Student: The target is a SHOCT domain-containing protein from Coelosphaeriaceae, possibly just one domain of it. Its sequence is: MKVERPNAPELTPEEQKELERLKGIIESAIADGVISNSEYDNIRNTALEKNPSPELLYQELELYRQLVTEKVRKGVLIAENFE

The binder is a nanobody, numbered sequentially rather than by an antibody scheme, and starts as: DVQLVESGGGLVQAGGSLRLSCAASGFTLSDYLMYWGRQAPGKGREWVSGIFAENGRAAYASSVKGRFTISRDNAKNTLYLQMNNLKPEDTALYYCVKNKYRAGEEPSDDGNYYYWGQGTQVTVSS

Predicted complex (target, then binder):
Amino acid sequence: MKVERPNAPELTPEEQKELERLKGIIESAIADGVISNSEYDNIRNTALEKNPSPELLYQELELYRQLVTEKVRKGVLIAENFE
Amino acid sequence: DVQLVESGGGLVQAGGSLRLSCAASGFTLSDYLMYWGRQAPGKGREWVSGIFAENGRAAYASSVKGRFTISRDNAKNTLYLQMNNLKPEDTALYYCVKNKYRAGEEPSDDGNYYYWGQGTQVTVSS
């Protein structure tokens, strides 16, 4: 069951663009079915690099969870660090 | 009852070959993303190779690519790792590893669980 956040603040246009940039980086990293430790580090550093607002950070973490963490748990993506 | 029983380890000279086996029971091996992992003395666990359930595609850590081959025999419900051109740095306890969920299954809890076998020792001498 998804957590609903009906009163969450909206992202600015610049923040939305940053979220879409991070999404592209993640999708490229997982394209071959394996996410390496270096790709994980790059994603983490990119997500934090510009001192994101709390709402942007929340959405970046949720994006990572949906695209990476859930796929690893479902057995359709390999993470090199067994985490 | 999920069981993973590794065998085929041993002592081998550098440049040699070994074939590891993992006899699986309690589940259909081809429904799951399956792995080989290893742990060298004094180090953490390291992913070595994986084989995806749906398409049988193999993936390898860069340190073993071109030397190791993962495969499975669905009739015997057995996972294999063929290791060629072995090096002293390949010395480790090798584990068969199963993802908790079937490929594509929605996780029903918060954990990301792996089932690990007891391991088989590979020792490569110079």

Where does it sit?

Tutor: On the target's D32–V34 loop, the helical residues V72–K74, and the loop from G75 to F82. Every structure here, and every gain, loss or tie, is a computed estimate, not a measurement. Each candidate is compared with the parent, the best design so far.

Student: What does G50→D do in the binder's CDR2?

Tutor: It is computed to be unfavorable. G50 only grazes target I78, and with aspartate the complex has no reliable placement. A charged side chain probably fits poorly beside that hydrophobic residue.

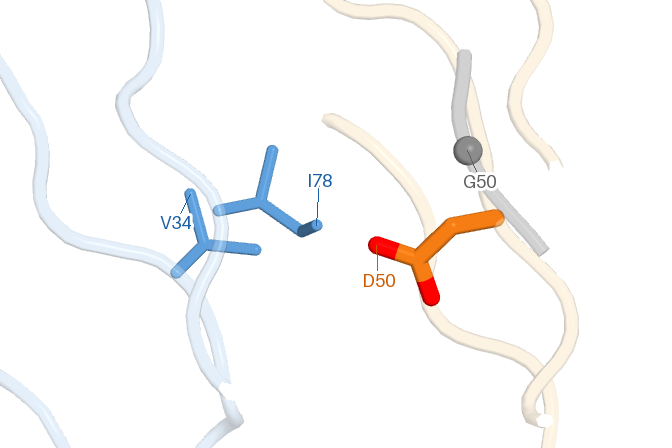
G50→D near target V34 and I78, with the old side chain gray, the new one orange and target residues blue. Throughout, dashed lines are the polar contacts of just the one model drawn; only those that persist from model to model count as bonds in the text.

Student: And D109→F, in CDR3?

Tutor: The modelled interface deteriorates. The backbone of D109 hydrogen-bonds to target R73, while the phenylalanine candidate has no dependable pose. Aspartate may help shape the loop or complement the arginine's charge.

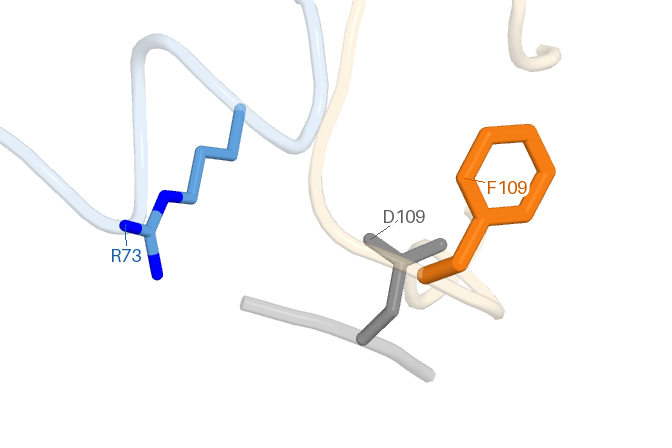
D109→F beside target R73.

Student: What about D109→P?

Tutor: That is expected to hurt too, leaving the docking uncertain. Proline restricts the backbone and lacks an amide hydrogen, but since phenylalanine also scores lower, losing aspartate may be the shared cost.

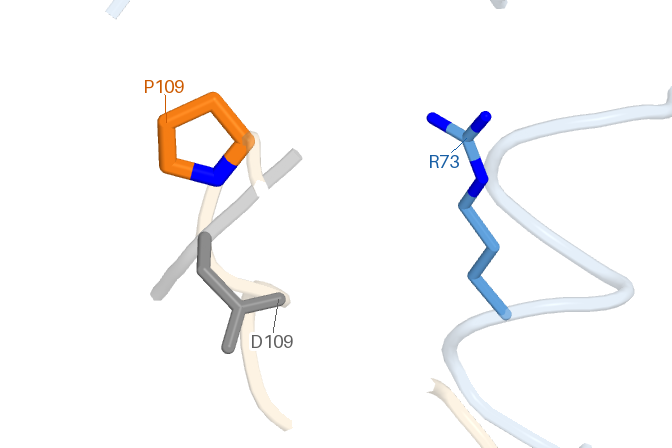
D109→P with target R73.

Student: How does R57→N fare in CDR2?

Tutor: It scores below the parent. R57 hydrogen-bonds to the backbone of target D32, and no trustworthy arrangement emerges with asparagine. It can donate hydrogen bonds, but perhaps lacks the reach or charge.

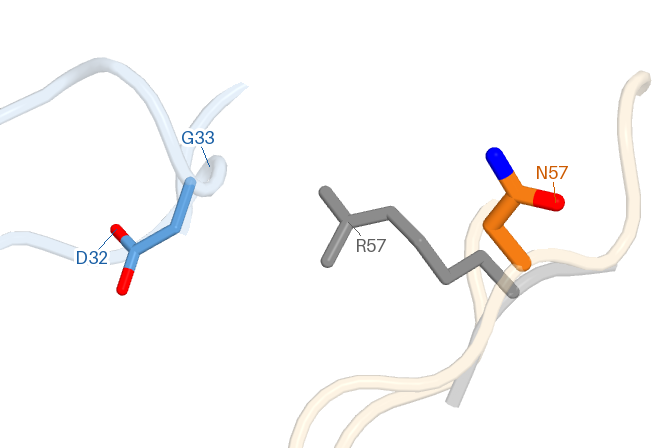
R57→N near target D32 and G33.

Student: And N112→Q in CDR3?

Tutor: The prediction is essentially unchanged, so the parent stays. Neither amide makes a lasting target contact, leaving the extra length little to affect.

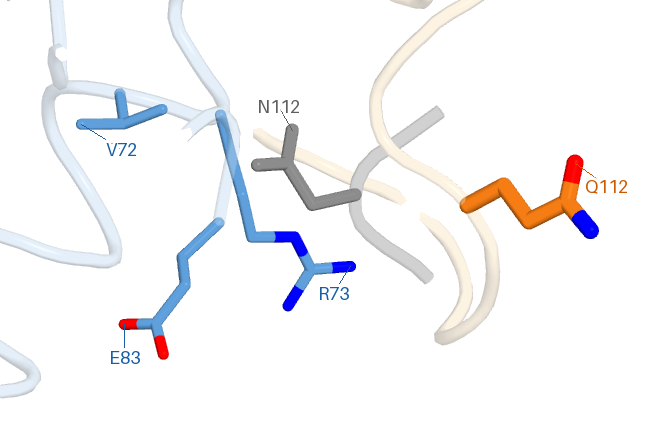
N112→Q with target V72, R73 and E83.

Student: What happens with R57→Y?

Tutor: It is predicted to impair binding. The parent's bond to target D32 gives way to an uncertain pose. Tyrosine is longer than asparagine but also neutral, suggesting that this acidic spot prefers a flexible, positive side chain.

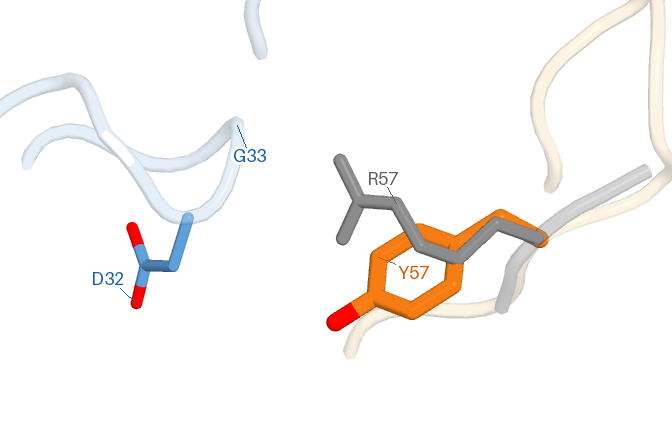
R57→Y near target D32 and G33.

Student: How about Y114→R in CDR3?

Tutor: The modelled interface improves, and this becomes the parent. Tyrosine rests against target F82; arginine keeps that contact and adds a hydrogen bond to the F82 backbone. That bond plausibly outweighs the loss of binder V97's contact with F82.

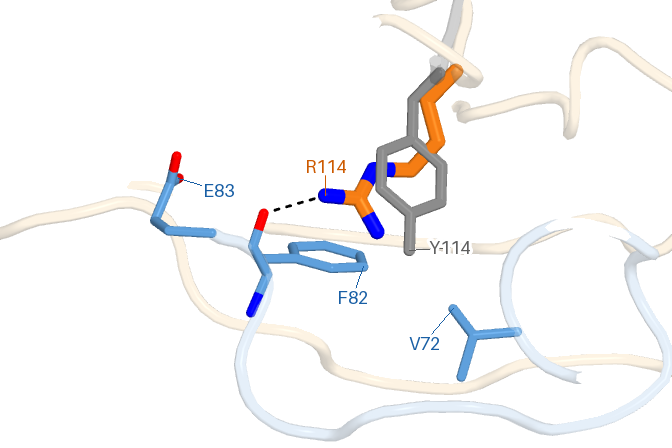
Y114→R with target V72, F82 and E83.

Student: And Y35→H in CDR1?

Tutor: It is computed to be favorable and is carried forward. Both rings lie against target I78 and F82. Elsewhere, binder V97 regains F82, and binder E106 no longer sits close to the similarly charged target E70. The smaller ring may let the surfaces settle better.

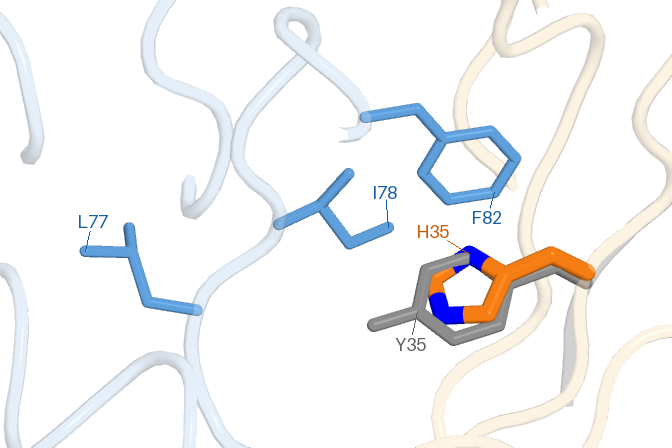
Y35→H with target L77, I78 and F82.

Student: What does F52→L do in CDR2?

Tutor: It is predicted to improve binding, so the parent now carries R114, H35 and L52. Phenylalanine touches target G33 and I78, while leucine also reaches V76 and L77. Binder R57 gains a salt bridge with D32 and contact with V34. Binder W47 trades target V34 for N81, and binder H35 loses I78. A compact, branched side chain seems to nest better between these target loops.

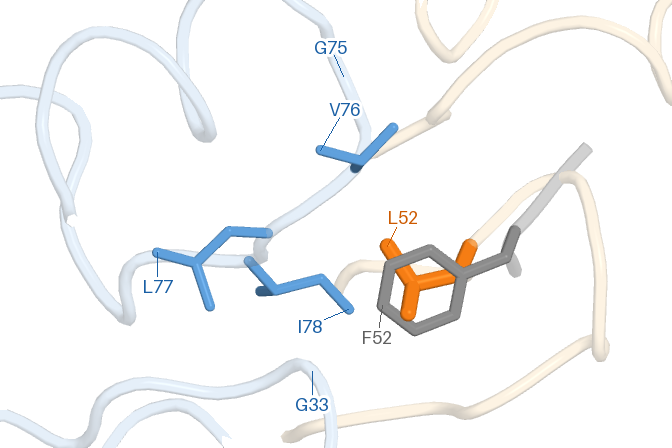
F52→L among target G33, G75, V76, L77 and I78.

Student: And A103→S in CDR3?

Tutor: It scores level with the parent and is not kept. Both residues merely brush target K74, G75 and V76, so the hydroxyl apparently adds little.

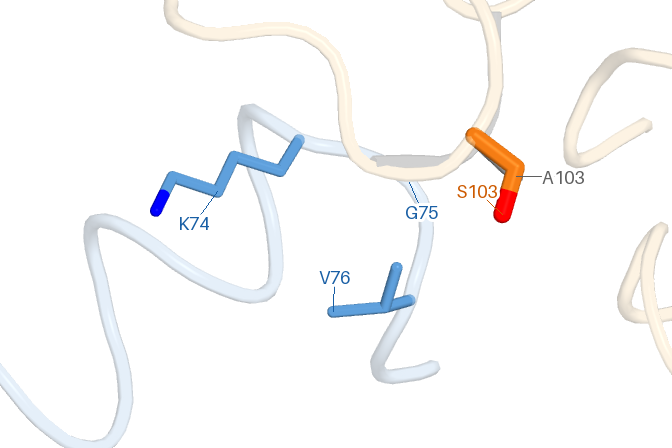
A103→S near target K74, G75 and V76.

Student: What about L33→P in CDR1?

Tutor: The modelled interface deteriorates sharply. L33 sits against target G75 and I78, and with proline the binder has no reliable placement. Proline likely cannot supply leucine's hydrophobic reach, and may also distort the loop.

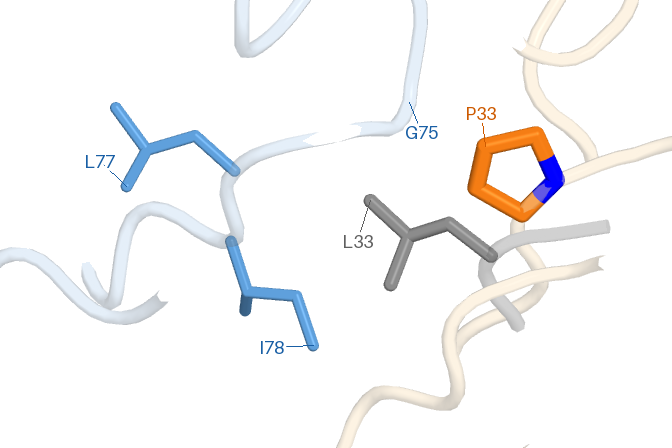
L33→P near target G75, L77 and I78.

Student: How does P107→E fare in CDR3?

Tutor: It scores far below the parent. P107 nestles against target R73 and K74. Glutamate might seem suited to those positive residues, yet the pose becomes uncertain. Proline's compact shape and rigidity may matter more than charge.

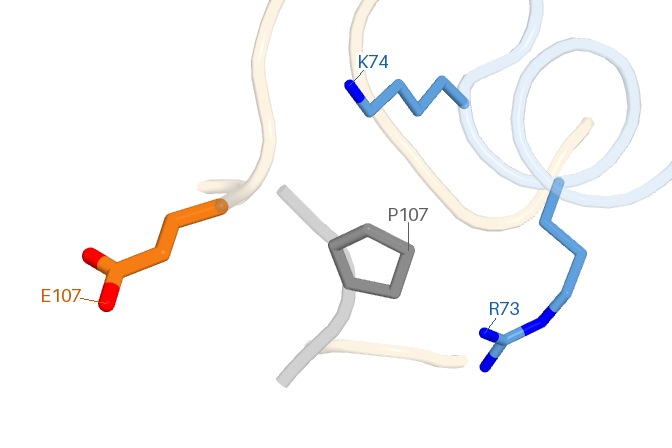
P107→E laid onto the parent's pose, beside target R73 and K74.

Student: And Y113→T, also in CDR3?

Tutor: It is expected to hurt considerably. In the current parent, Y113 leans on target V72 and R73, and threonine yields no dependable complex. It keeps a hydroxyl, but probably cannot cover the same surface as the ring.

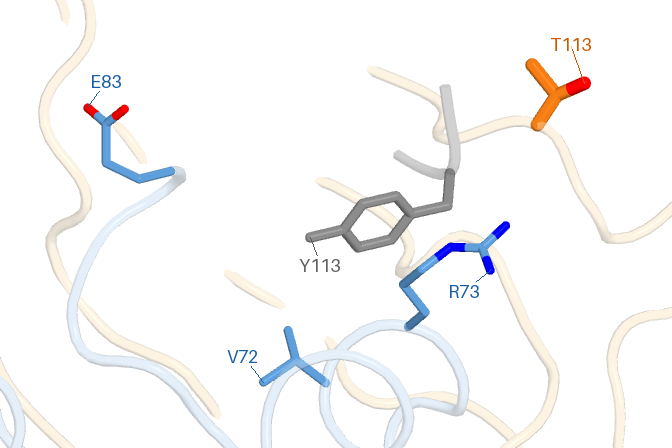
Y113→T laid onto the parent's pose, with target V72, R73 and E83.

Student: What happens with P107→W?

Tutor: That replacement is computed to be unfavorable, though less so than glutamate. Tryptophan still contacts target R73 and K74, but binder N99 and D109 lose their hydrogen bonds to R73, and binder E106 loses its salt bridge to K74. This fits the idea that proline holds CDR3 in shape for its neighbors.

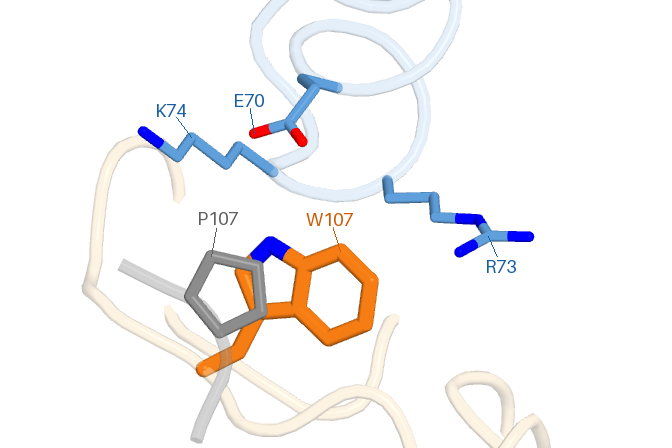
P107→W with target E70, R73 and K74.

Student: How about Y113→A?

Tutor: It is predicted to impair binding severely. Where tyrosine meets target V72 and R73, alanine offers only a methyl group, and the docking is unresolved. As with threonine, lost bulk is the likely cause.

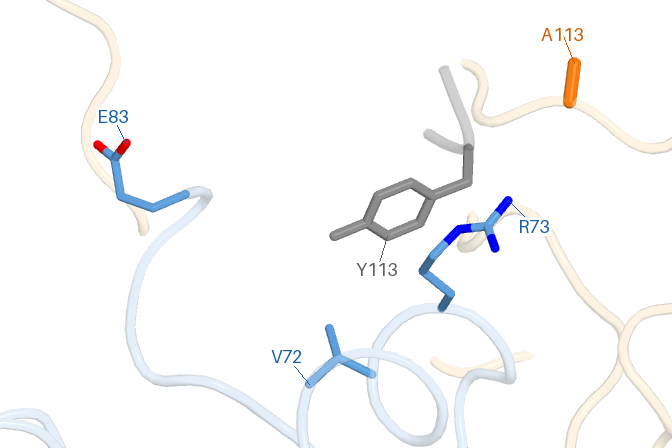
Y113→A laid onto the parent's pose, with target V72, R73 and E83.

Student: And L33→N?

Tutor: The candidate scores far lower, without a trustworthy pose. Asparagine is near leucine in size but polar. Together with the proline result, this suggests that target G75 and I78 call for a projecting hydrophobic side chain.

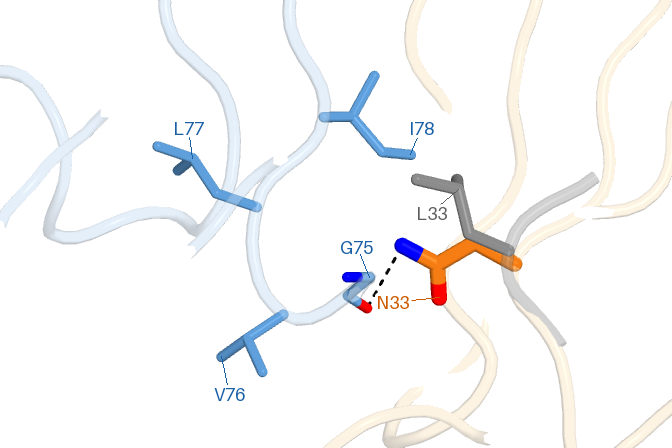
L33→N near target G75, V76, L77 and I78.

Student: What does L52→Y do?

Tutor: It is computed to be strongly unfavorable. Tyrosine keeps target G33 and I78 and hydrogen-bonds to the G33 backbone, but loses V76 and L77. Binder R57 loses its D32 salt bridge and V34 contact, binder W47 returns from N81 to V34, and binder H35 regains I78. This resembles the phenylalanine arrangement, so a ring probably prevents leucine's fit, and the new bond does not compensate.

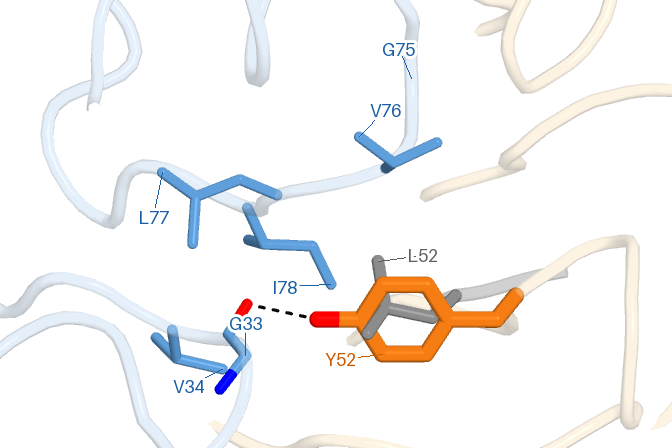
L52→Y among target G33, V34, G75, V76, L77 and I78.

Student: Which design is best overall?

Tutor: The one combining Y114→R, Y35→H and F52→L. It scores far above the start, although its predicted interface is only moderately confident and real binding is unknown. Its sequence is: DVQLVESGGGLVQAGGSLRLSCAASGFTLSDYLMHWGRQAPGKGREWVSGILAENGRAAYASSVKGRFTISRDNAKNTLYLQMNNLKPEDTALYYCVKNKYRAGEEPSDDGNYRYWGQGTQVTVSS

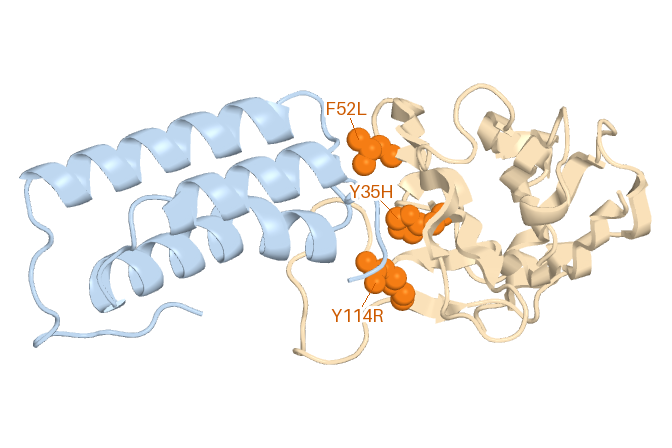
The final complex, with the target pale blue, the binder pale orange and side chains differing from the start as orange spheres.

Student: So what does this target want from a binder?

Tutor: The predictions favor hydrophobic coverage of target G75–I78, with leucines at binder positions 33 and 52. Around target F82, they favor histidine at binder 35 and arginine at 114, which also bonds to the backbone. Binder W47, V97 and W116 touch F82 too, though no candidate tests them. Target D32 suits the long, positive side chain of binder R57.

Along target V72–K74, they favor a CDR3 with rigid P107, aspartate at 109 and a large ring at 113, supported by polar contacts from N99, G104 and E106. Binder positions 103 and 112 tolerate the conservative replacements tried.

They disfavor aspartate at binder 50, aromatic rings at 52, proline or asparagine at 33, neutral replacements at 57 or 109, small side chains at 113, and giving up proline at 107 for charge or bulk.